User: How does an antibody grip a surface that mixes greasy leucines and alanines with charged side chains and exposed loop backbone? The target is the toluene efflux pump ttgABC operon repressor from Nocardia, possibly just one domain.

Target: MSENPPSTPRRDDSGTGPVGRAAVVAAVTEAAADLFAERGPAATSIRDIAERAGVNHGLVFRHLGAKDKLVGAVLSYLGEQSGALAAAGQLTATDPRLRRHLTVLARCILDGYPVGELQEQFPVVAMLIENLRPQMDSDRAAGLAVAHLAAFAMGWQLLEPFLRSAAGLRELTDAELRASIEAQAARMLRPDPTLP

Starting antibody Fv: VH: EVQLLESGGRLVQPGGSLTLSCAASGFALSKVDMSWLRQAPGKGLEWVSGILYVLNLKYYAASVKGRFTISRDNSKNTLYLQMNSLTADDTAVYYCAKEVPSKEKGYSFDYWGQGTLVTVSS VL: DIQMTQSPSTLSASVGDRVNITCRASQSIRDRLAWYQQKPGKAPKFLMYKATNLETGVPSRFSGSGSGTEFTLTISSLQPDDFATYYCQHTFDLHWTFGQGTKVEIK

The two are predicted to dock like this:
Amino acid sequence: MSENPPSTPRRDDSGTGPVGRAAVVAAVTEAAADLFAERGPAATSIRDIAERAGVNHGLVFRHLGAKDKLVGAVLSYLGEQSGALAAAGQLTATDPRLRRHLTVLARCILDGYPVGELQEQFPVVAMLIENLRPQMDSDRAAGLAVAHLAAFAMGWQLLEPFLRSAAGLRELTDAELRASIEAQAARMLRPDPTLP
Amino acid sequence: EVQLLESGGRLVQPGGSLTLSCAASGFALSKVDMSWLRQAPGKGLEWVSGILYVLNLKYYAASVKGRFTISRDNSKNTLYLQMNSLTADDTAVYYCAKEVPSKEKGYSFDYWGQGTLVTVSS
Amino acid sequence: DIQMTQSPSTLSASVGDRVNITCRASQSIRDRLAWYQQKPGKAPKFLMYKATNLETGVPSRFSGSGSGTEFTLTISSLQPDDFATYYCQHTFDLHWTFGQGTKVEIK
Repeated sequence: MSENPPSTPRRDDSGTGPVGRAAVVAAVTEAAADLFAERGPAATSIRDIAERAGVNHGLVFRHLGAKDKLVGAVLSYLGEQSGALAAAGQLTATDPRLRRHLTVLARCILDGYPVGELQEQFPVVAMLIENLRPQMDSDRAAGLAVAHLAAFAMGWQLLEPFLRSAAGLRELTDAELRASIEAQAARMLRPDPTLP
Repeated sequence: EVQLLESGGRLVQPGGSLTLSCAASGFALSKVDMSWLRQAPGKGLEWVSGILYVLNLKYYAASVKGRFTISRDNSKNTLYLQMNSLTADDTAVYYCAKEVPSKEKGYSFDYWGQGTLVTVSS
Repeated sequence: DIQMTQSPSTLSASVGDRVNITCRASQSIRDRLAWYQQKPGKAPKFLMYKATNLETGVPSRFSGSGSGTEFTLTISSLQPDDFATYYCQHTFDLHWTFGQGTKVEIK
């Protein structure tokens, strides 16, 4: 579980607190990401986000708009975070920050948000396809391989307690399961170039 | 100039442990896929373990799975191989190798270190 | 896993001879084959990629052919510098395997 960002105190009469649009947007986006991971966007009000971020709720609407635009902004932020970590070689398949990103994505989907239309860029997916494409026969084959990997990763993130119970894996340690997941993910990134 | 320098090979007792290091220069270790390979005296090449840089996915040959752990420290530009529960069958020269970054050349190993000898003997 | 089988295991030849080394894969690997040269006491040297393409700096007397399951490395006129062991490796998927090697000895 990632910790919430440091609270931004409410502005007092002396003008202390977050200054500038960028600082407010960052605080709000981070708070929204945590709340969406905890309860989903449908159960999260603009006021809830403003309280968590330590800003006035009017500033949330003013800078980020209605909830649909906020959901899109949060998904884009999480995608950029995951992409930057991956580009730096710092993202692992079990990283808590990736877990939060996938959880928010899933809750947004279940709450009926058109996440594929709201999120503009998919940096981790793009990086995986770029790495894989030269070994594959087509853009479609590379896309399918990465889509299979993404579905596999999301499935474990969202369904692990169920999968452990249903498949008789309750005795498996977290380390053993992680090693198994990582080994299978590596195979998915090096598939047969002709039959994805 | 790309260079790979392995170190840490020595004589160890059966059942012992050892960590090998591979210092990389001329490229960012965080942005390429890397492997450890080995060659027993008078024998052929055997792939041991690899790490895919995207998502840091680690994978192992069946003969070392559960005993060996590959890792890297991007701040030191160094690749590691932790070897536990060593047996005589693990006696070999160990190489670290870099995958070709050119996508047209496939998953070939274009640069190899000079190797470090691990001897497992009582 | 894909098995790579080289033949012959050892080959004796004279300077100037044409030398052929064969590599067979247990299933089609298309053109996903690399060749390496290893001299005694040295690390392997990357020689060829995708079955037929020479790596930069490799002498033109080396050539490669084949696809699918059968591959050949040819040295058109053997030189003293070519005494070495040669390995093929499939580059088809994650579980890379090498042939057992072909030692070329100068007669």

Model: It has to cover nonpolar patches while giving partners to the polar groups it buries. All structures and changes in binding here are computed, not measured. Numbering runs sequentially along each chain. Antibody residues are marked heavy-chain or light-chain; unmarked ones are the target's.

User: The first step is heavy-chain tyrosine 53 to asparagine. The tyrosine grazes Met127 and Asn131. How does this affect the bound state?

Model: It is predicted to be greatly destabilised, with no reliable pose. Such light contacts hardly explain that; perhaps asparagine supports the CDR-H2 loop's shape poorly. The starting design remains the incumbent.

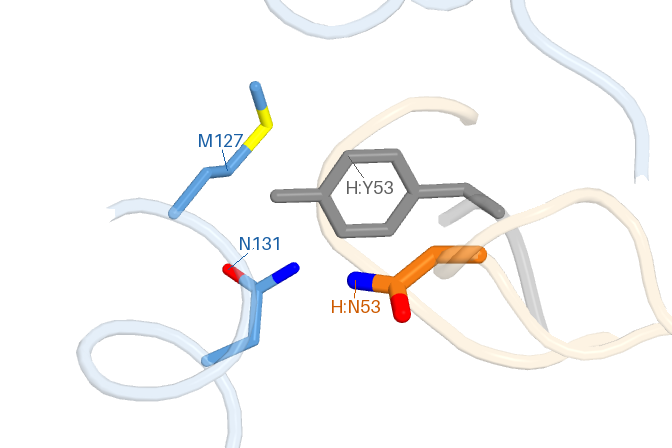
Heavy-chain tyrosine 53 to asparagine beside Met127 and Asn131, with the old side chain gray, the new orange and target residues blue. Each close-up shows one of several predicted models, with close polar atoms joined by dashes; the text goes by what most predictions agree on, which may be fewer bonds.

User: Take heavy-chain leucine 57 to aspartate, glutamate 99 to tyrosine and glycine 106 to phenylalanine, plus light-chain aspartate 93 to glutamine. The leucine lies against Glu182, Ala185 and Ala186, the glutamate pairs with Arg190, and the glycine and aspartate brush Gln135 and Arg190 respectively. A step backward?

Model: Yes, predicted binding worsens sharply, and no dependable pose emerges. Placing a carboxylate near Glu182 and removing a salt bridge could both hurt, but their effects are inseparable here.

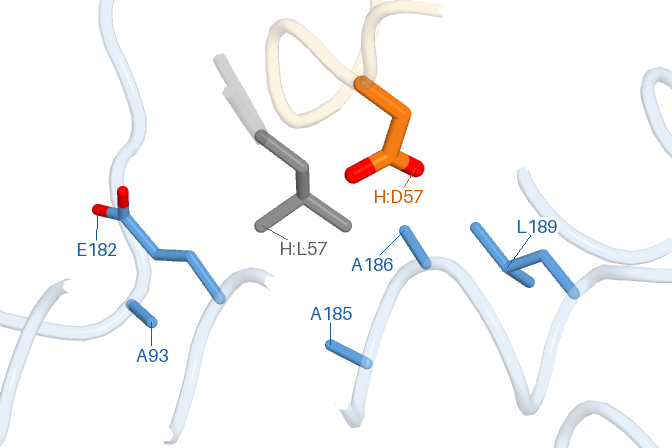
Heavy-chain leucine 57 to aspartate, with Glu182, Ala185 and Ala186.

User: Does heavy-chain tyrosine 107 to aspartate improve recognition? The ring rests on Gln135 and Arg190.

Model: No, predicted recognition is far worse, and the pose is uncertain. Arg190 already pairs with heavy-chain Asp33 and Glu99, so another acid may crowd in too much negative charge.

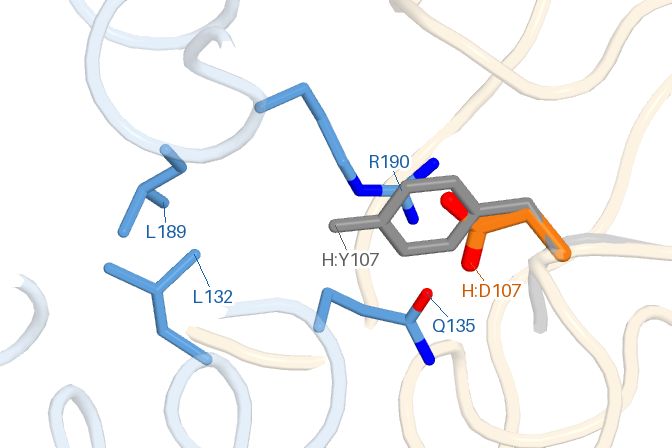
Heavy-chain tyrosine 107 to aspartate, laid onto the earlier pose, near Gln135 and Arg190.

User: Consider heavy-chain leucine 52 to aspartate and leucine 55 to methionine, with light-chain aspartate 93 to serine. The first leucine covers Ala186 and Leu189, the second meets Leu91 and bonds backbone to backbone with Ala93, and the aspartate skims Arg190. Is that favourable?

Model: No, strongly unfavourable in the prediction, which settles on no pose. Burying charge against Ala186 and Leu189 is a plausible cause, though not isolated. The starting design stays.

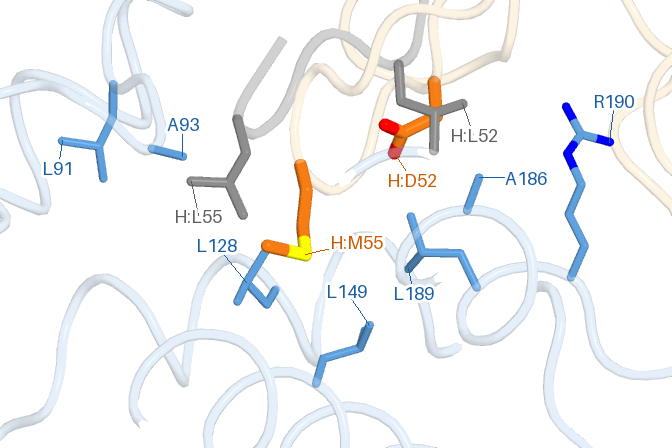
Heavy-chain leucine 52 to aspartate and leucine 55 to methionine, with Leu91, Ala93, Ala186 and Leu189.

User: Now heavy-chain tyrosine 107 to asparagine, with light-chain arginine 30 to valine and histidine 95 to phenylalanine. The tyrosine contacts Gln135 and Arg190, the arginine pairs with Asp137 and touches Thr194, and the histidine meets Arg187. What happens to the bound state?

Model: It is stabilised in the model, and all three edits enter the incumbent. The asparagine only grazes Arg190, the valine keeps Thr194 without the salt bridge, and the phenylalanine keeps Arg187. Heavy-chain Tyr53 gains a hydrogen bond to Asn131's backbone, while the Ala93 bond disappears. The gain may come from this resettling, but no single edit earns the credit.

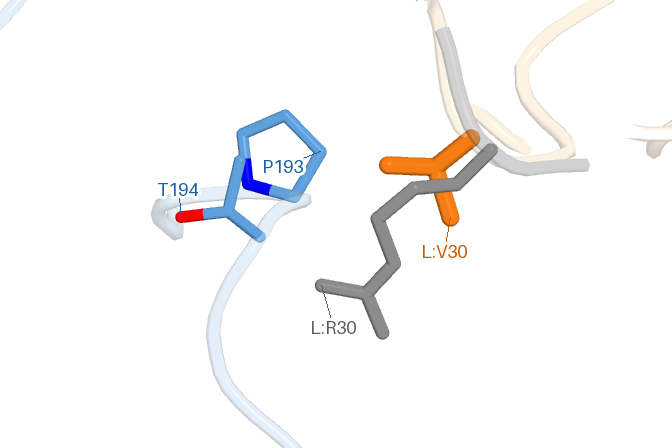
Light-chain arginine 30 to valine near Pro193 and Thr194, with the old binder laid onto the new pose.

User: Would heavy-chain tyrosine 53 to asparagine, proline 101 to tyrosine and asparagine 107 to isoleucine set us back? The existing tyrosine hydrogen-bonds to Asn131 and Gln135, the proline touches Gln135, and the existing asparagine brushes Arg190.

Model: Yes, computed binding falls steeply, so the incumbent holds. The new tyrosine reaches Gln135 and Pro191 and the isoleucine rests on Arg190, but heavy-chain Asn53 scarcely meets Asn131. Having fared badly alone, that edit is the leading suspect.

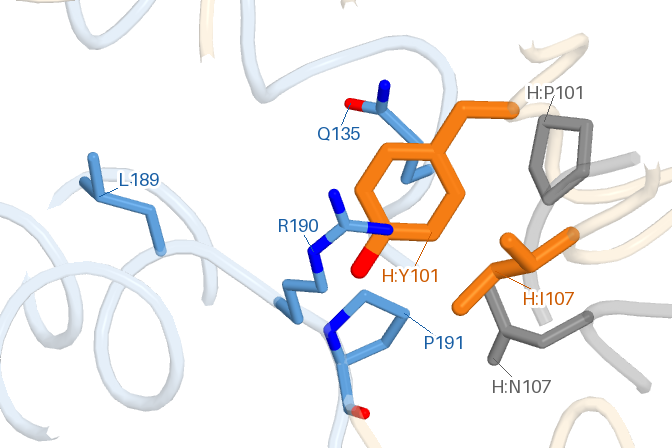
Heavy-chain proline 101 to tyrosine and asparagine 107 to isoleucine, with Gln135, Arg190 and Pro191.

User: What about heavy-chain leucine 55 to alanine and lysine 58 to tyrosine, with light-chain phenylalanine 95 to proline? The leucine now sits on Leu128, the lysine's backbone bonds to Glu182, and the phenylalanine meets Arg187. Does recognition improve?

Model: No, it is predicted to deteriorate badly, leaving no trustworthy pose. Alanine may be too short for Leu128, or proline may distort CDR-L3.

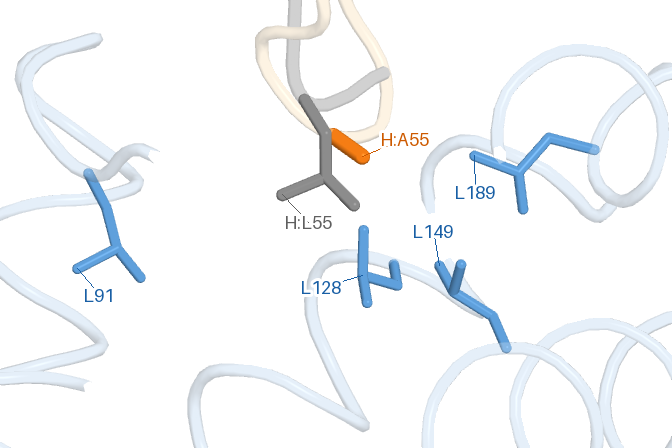
Heavy-chain leucine 55 to alanine, with Leu91, Leu128, Leu149 and Leu189.

User: Are heavy-chain aspartate 33 to alanine and leucine 55 to glycine, with light-chain phenylalanine 95 to valine, favourable? The old residues pair with Arg190, cover Leu128 and touch Arg187, respectively.

Model: No, the prediction is highly unfavourable, again without a clear pose. All three side chains shrink, probably sacrificing both charge pairing and nonpolar contact. None is kept.

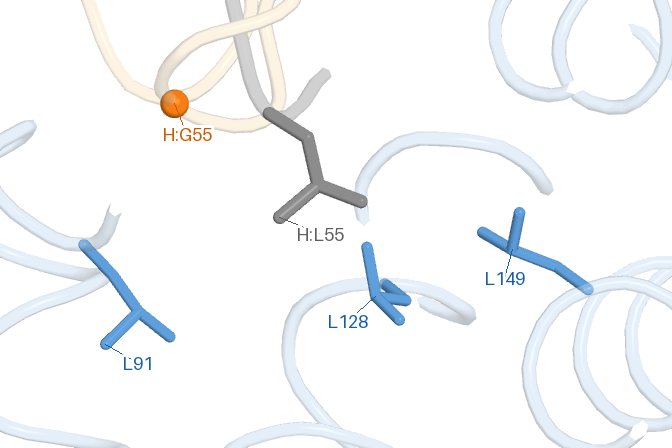
Heavy-chain leucine 55 to glycine, with Leu91, Leu128 and Leu149.

User: Next come heavy-chain alanine 28 to threonine, valine 54 to isoleucine, asparagine 56 to glutamine and proline 101 to arginine. The alanine has no lasting contact, and the valine meets Asn131, Leu132 and Leu189. The asparagine skims Gly89 and Glu182, and the proline touches Gln135. How does the bound state respond?

Model: It is predicted to be stabilised, and all four carry forward. The threonine stays out of contact, while the isoleucine spans Leu128, Leu132 and Leu189. The glutamine bonds to Gly89's backbone and rests on Thr92, and the arginine bonds to Asn131's backbone. Heavy-chain Leu55 regains its Ala93 bond, though heavy-chain Asp33 loses its salt bridge. Longer side chains plausibly reach more partners, but the credit is shared.

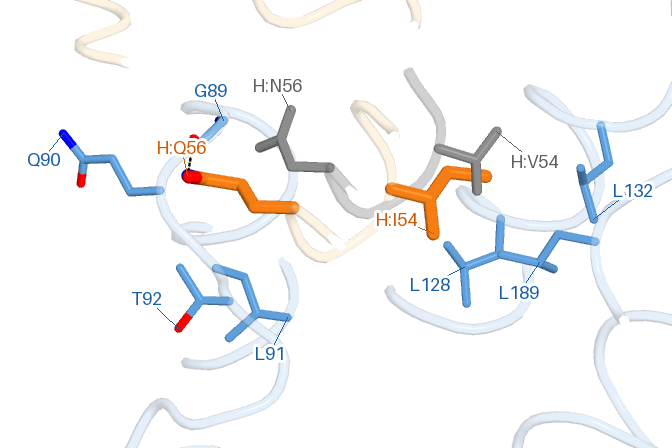
Heavy-chain valine 54 to isoleucine and asparagine 56 to glutamine, with Gly89, Thr92, Leu128, Leu132 and Leu189.

User: Would heavy-chain tyrosine 53 to proline, leucine 55 to glycine and leucine 57 to phenylalanine be a step backward? The tyrosine touches and bonds to Asn131, the first leucine lines Leu91, Thr92 and Ala93, and the second meets Glu182 and Ala185.

Model: Yes, modelled binding is far worse, and the incumbent stands. The proline still touches Asn131 and the phenylalanine reaches Leu149 and Ala185. The glycine, however, barely meets Leu91 and lacks the backbone bond to Ala93, which looks like the costliest loss.

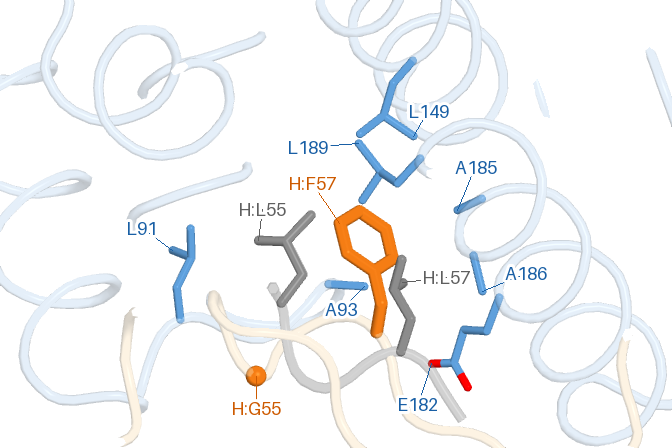
Heavy-chain leucine 55 to glycine and leucine 57 to phenylalanine, with Leu91, Ala93, Leu149 and Ala185.

User: Does heavy-chain tyrosine 53 to proline alone improve recognition? It replaces that same Asn131 partner.

Model: Yes, predicted recognition improves, making this the incumbent. Proline keeps the contact without the hydrogen bond. The backbone of heavy-chain Lys31 now bonds to Asn131, and heavy-chain Asp33 pairs with Arg190 again. Since proline helps where asparagine hurts, loop shape or a nonpolar ring probably matters more than polarity here.

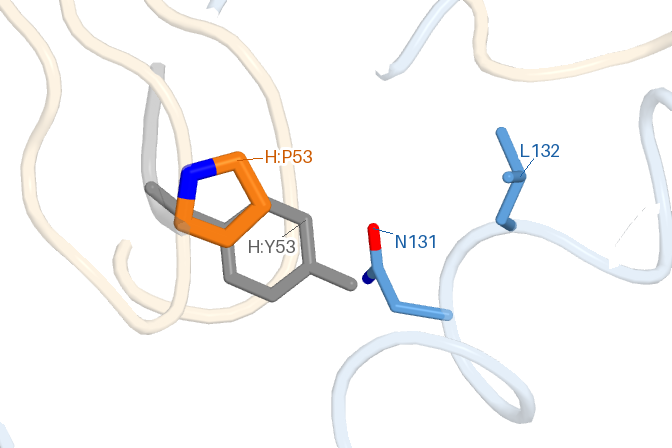
Heavy-chain tyrosine 53 to proline, beside Asn131 and Leu132.

User: Is heavy-chain leucine 55 to alanine with asparagine 107 to serine favourable? The leucine contacts Leu91 and Leu128 and bonds through its backbone to Ala93; the asparagine now bonds to Arg190.

Model: No, it is computed to be very unfavourable and is dropped. Serine preserves the Arg190 bond, whereas alanine only brushes Leu91, Thr92 and Ala93, and neighbouring contacts with Glu182 vanish. That points to the missing leucine as an anchor for the loop.

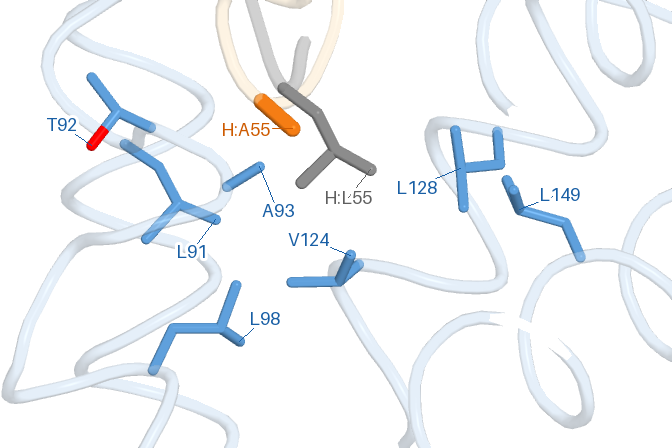
Heavy-chain leucine 55 to alanine, with Leu91, Thr92, Ala93 and Leu128.

User: How do heavy-chain leucine 29 to phenylalanine and leucine 57 to phenylalanine affect the bound state? The former has no steady target contact; the latter touches Glu182 and Ala185.

Model: The model has it stabilised, and both join the incumbent. Heavy-chain Phe29 remains out of contact, while heavy-chain Phe57 adds Ala93, Leu149 and Leu189. The larger ring seems to fill a nonpolar hollow, although an indirect contribution from heavy-chain Phe29 is possible.

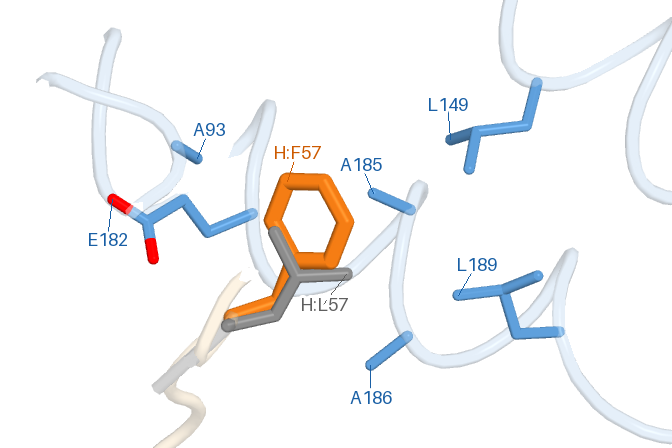
Heavy-chain leucine 57 to phenylalanine, with Ala93, Leu149, Glu182, Ala185 and Leu189.

User: Would heavy-chain phenylalanine 57 to glutamine, replacing the ring among those five residues, lose ground?

Model: Yes, predicted binding worsens, so the phenylalanine stays. Glutamine retains Glu182 and Ala185 but loses Ala93, Leu149 and Leu189, suggesting that nonpolar bulk matters here.

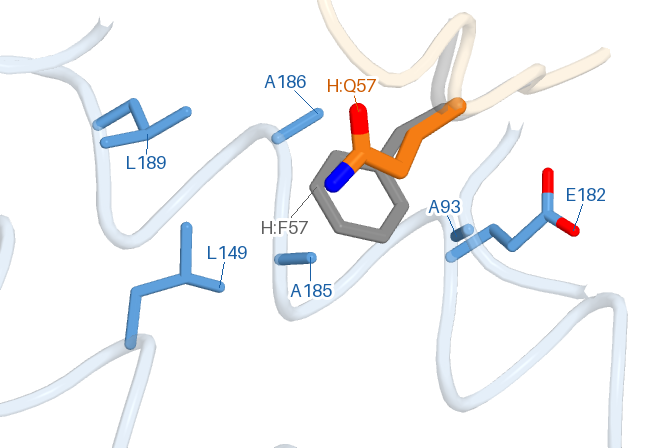
Heavy-chain phenylalanine 57 to glutamine, with Ala93, Leu149, Glu182, Ala185 and Leu189.

User: Which design comes out best overall?

Model: The incumbent with both new heavy-chain phenylalanines, which has a confidently modelled interface and is predicted to bind far better than the start.

Its sequence: VH: EVQLLESGGRLVQPGGSLTLSCAASGFTFSKVDMSWLRQAPGKGLEWVSGILPILQFKYYAASVKGRFTISRDNSKNTLYLQMNSLTADDTAVYYCAKEVRSKEKGNSFDYWGQGTLVTVSS VL: DIQMTQSPSTLSASVGDRVNITCRASQSIVDRLAWYQQKPGKAPKFLMYKATNLETGVPSRFSGSGSGTEFTLTISSLQPDDFATYYCQHTFDLFWTFGQGTKVEIK

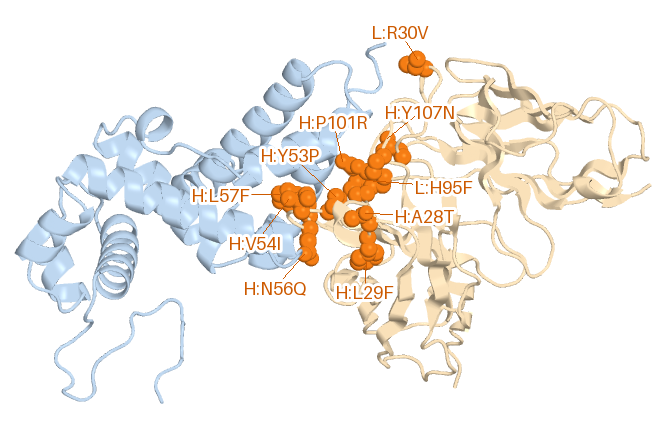
The whole final complex, target pale blue and binder pale orange, with side chains that differ from the start as orange spheres.

User: So what does this target want from a binder?

Model: The predictions favour a nonpolar CDR-H2: heavy-chain Leu52 on Ala186 and Leu189, heavy-chain Ile54 on Leu128, heavy-chain Leu55 on Leu91 and Ala93, and heavy-chain Phe57 reaching Leu149, with heavy-chain Pro53 probably shaping the loop.

Around that core they favour polar partners. Heavy-chain Gln56 bonds to Leu91's backbone in the final model, and heavy-chain Arg101 to Asn131. Arg190 takes two acids, heavy-chain Asp33 and Glu99, plus neutral heavy-chain Asn107. Light-chain Phe92 and Leu94 add cover over Pro193 and Arg187.

They disfavour asparagine at heavy-chain 53, glutamine at heavy-chain 57 and aspartate at heavy-chain 107. Shrinking heavy-chain Leu55 or putting acids at heavy-chain 52 or 57 also looks best avoided, though those edits only appear in combinations.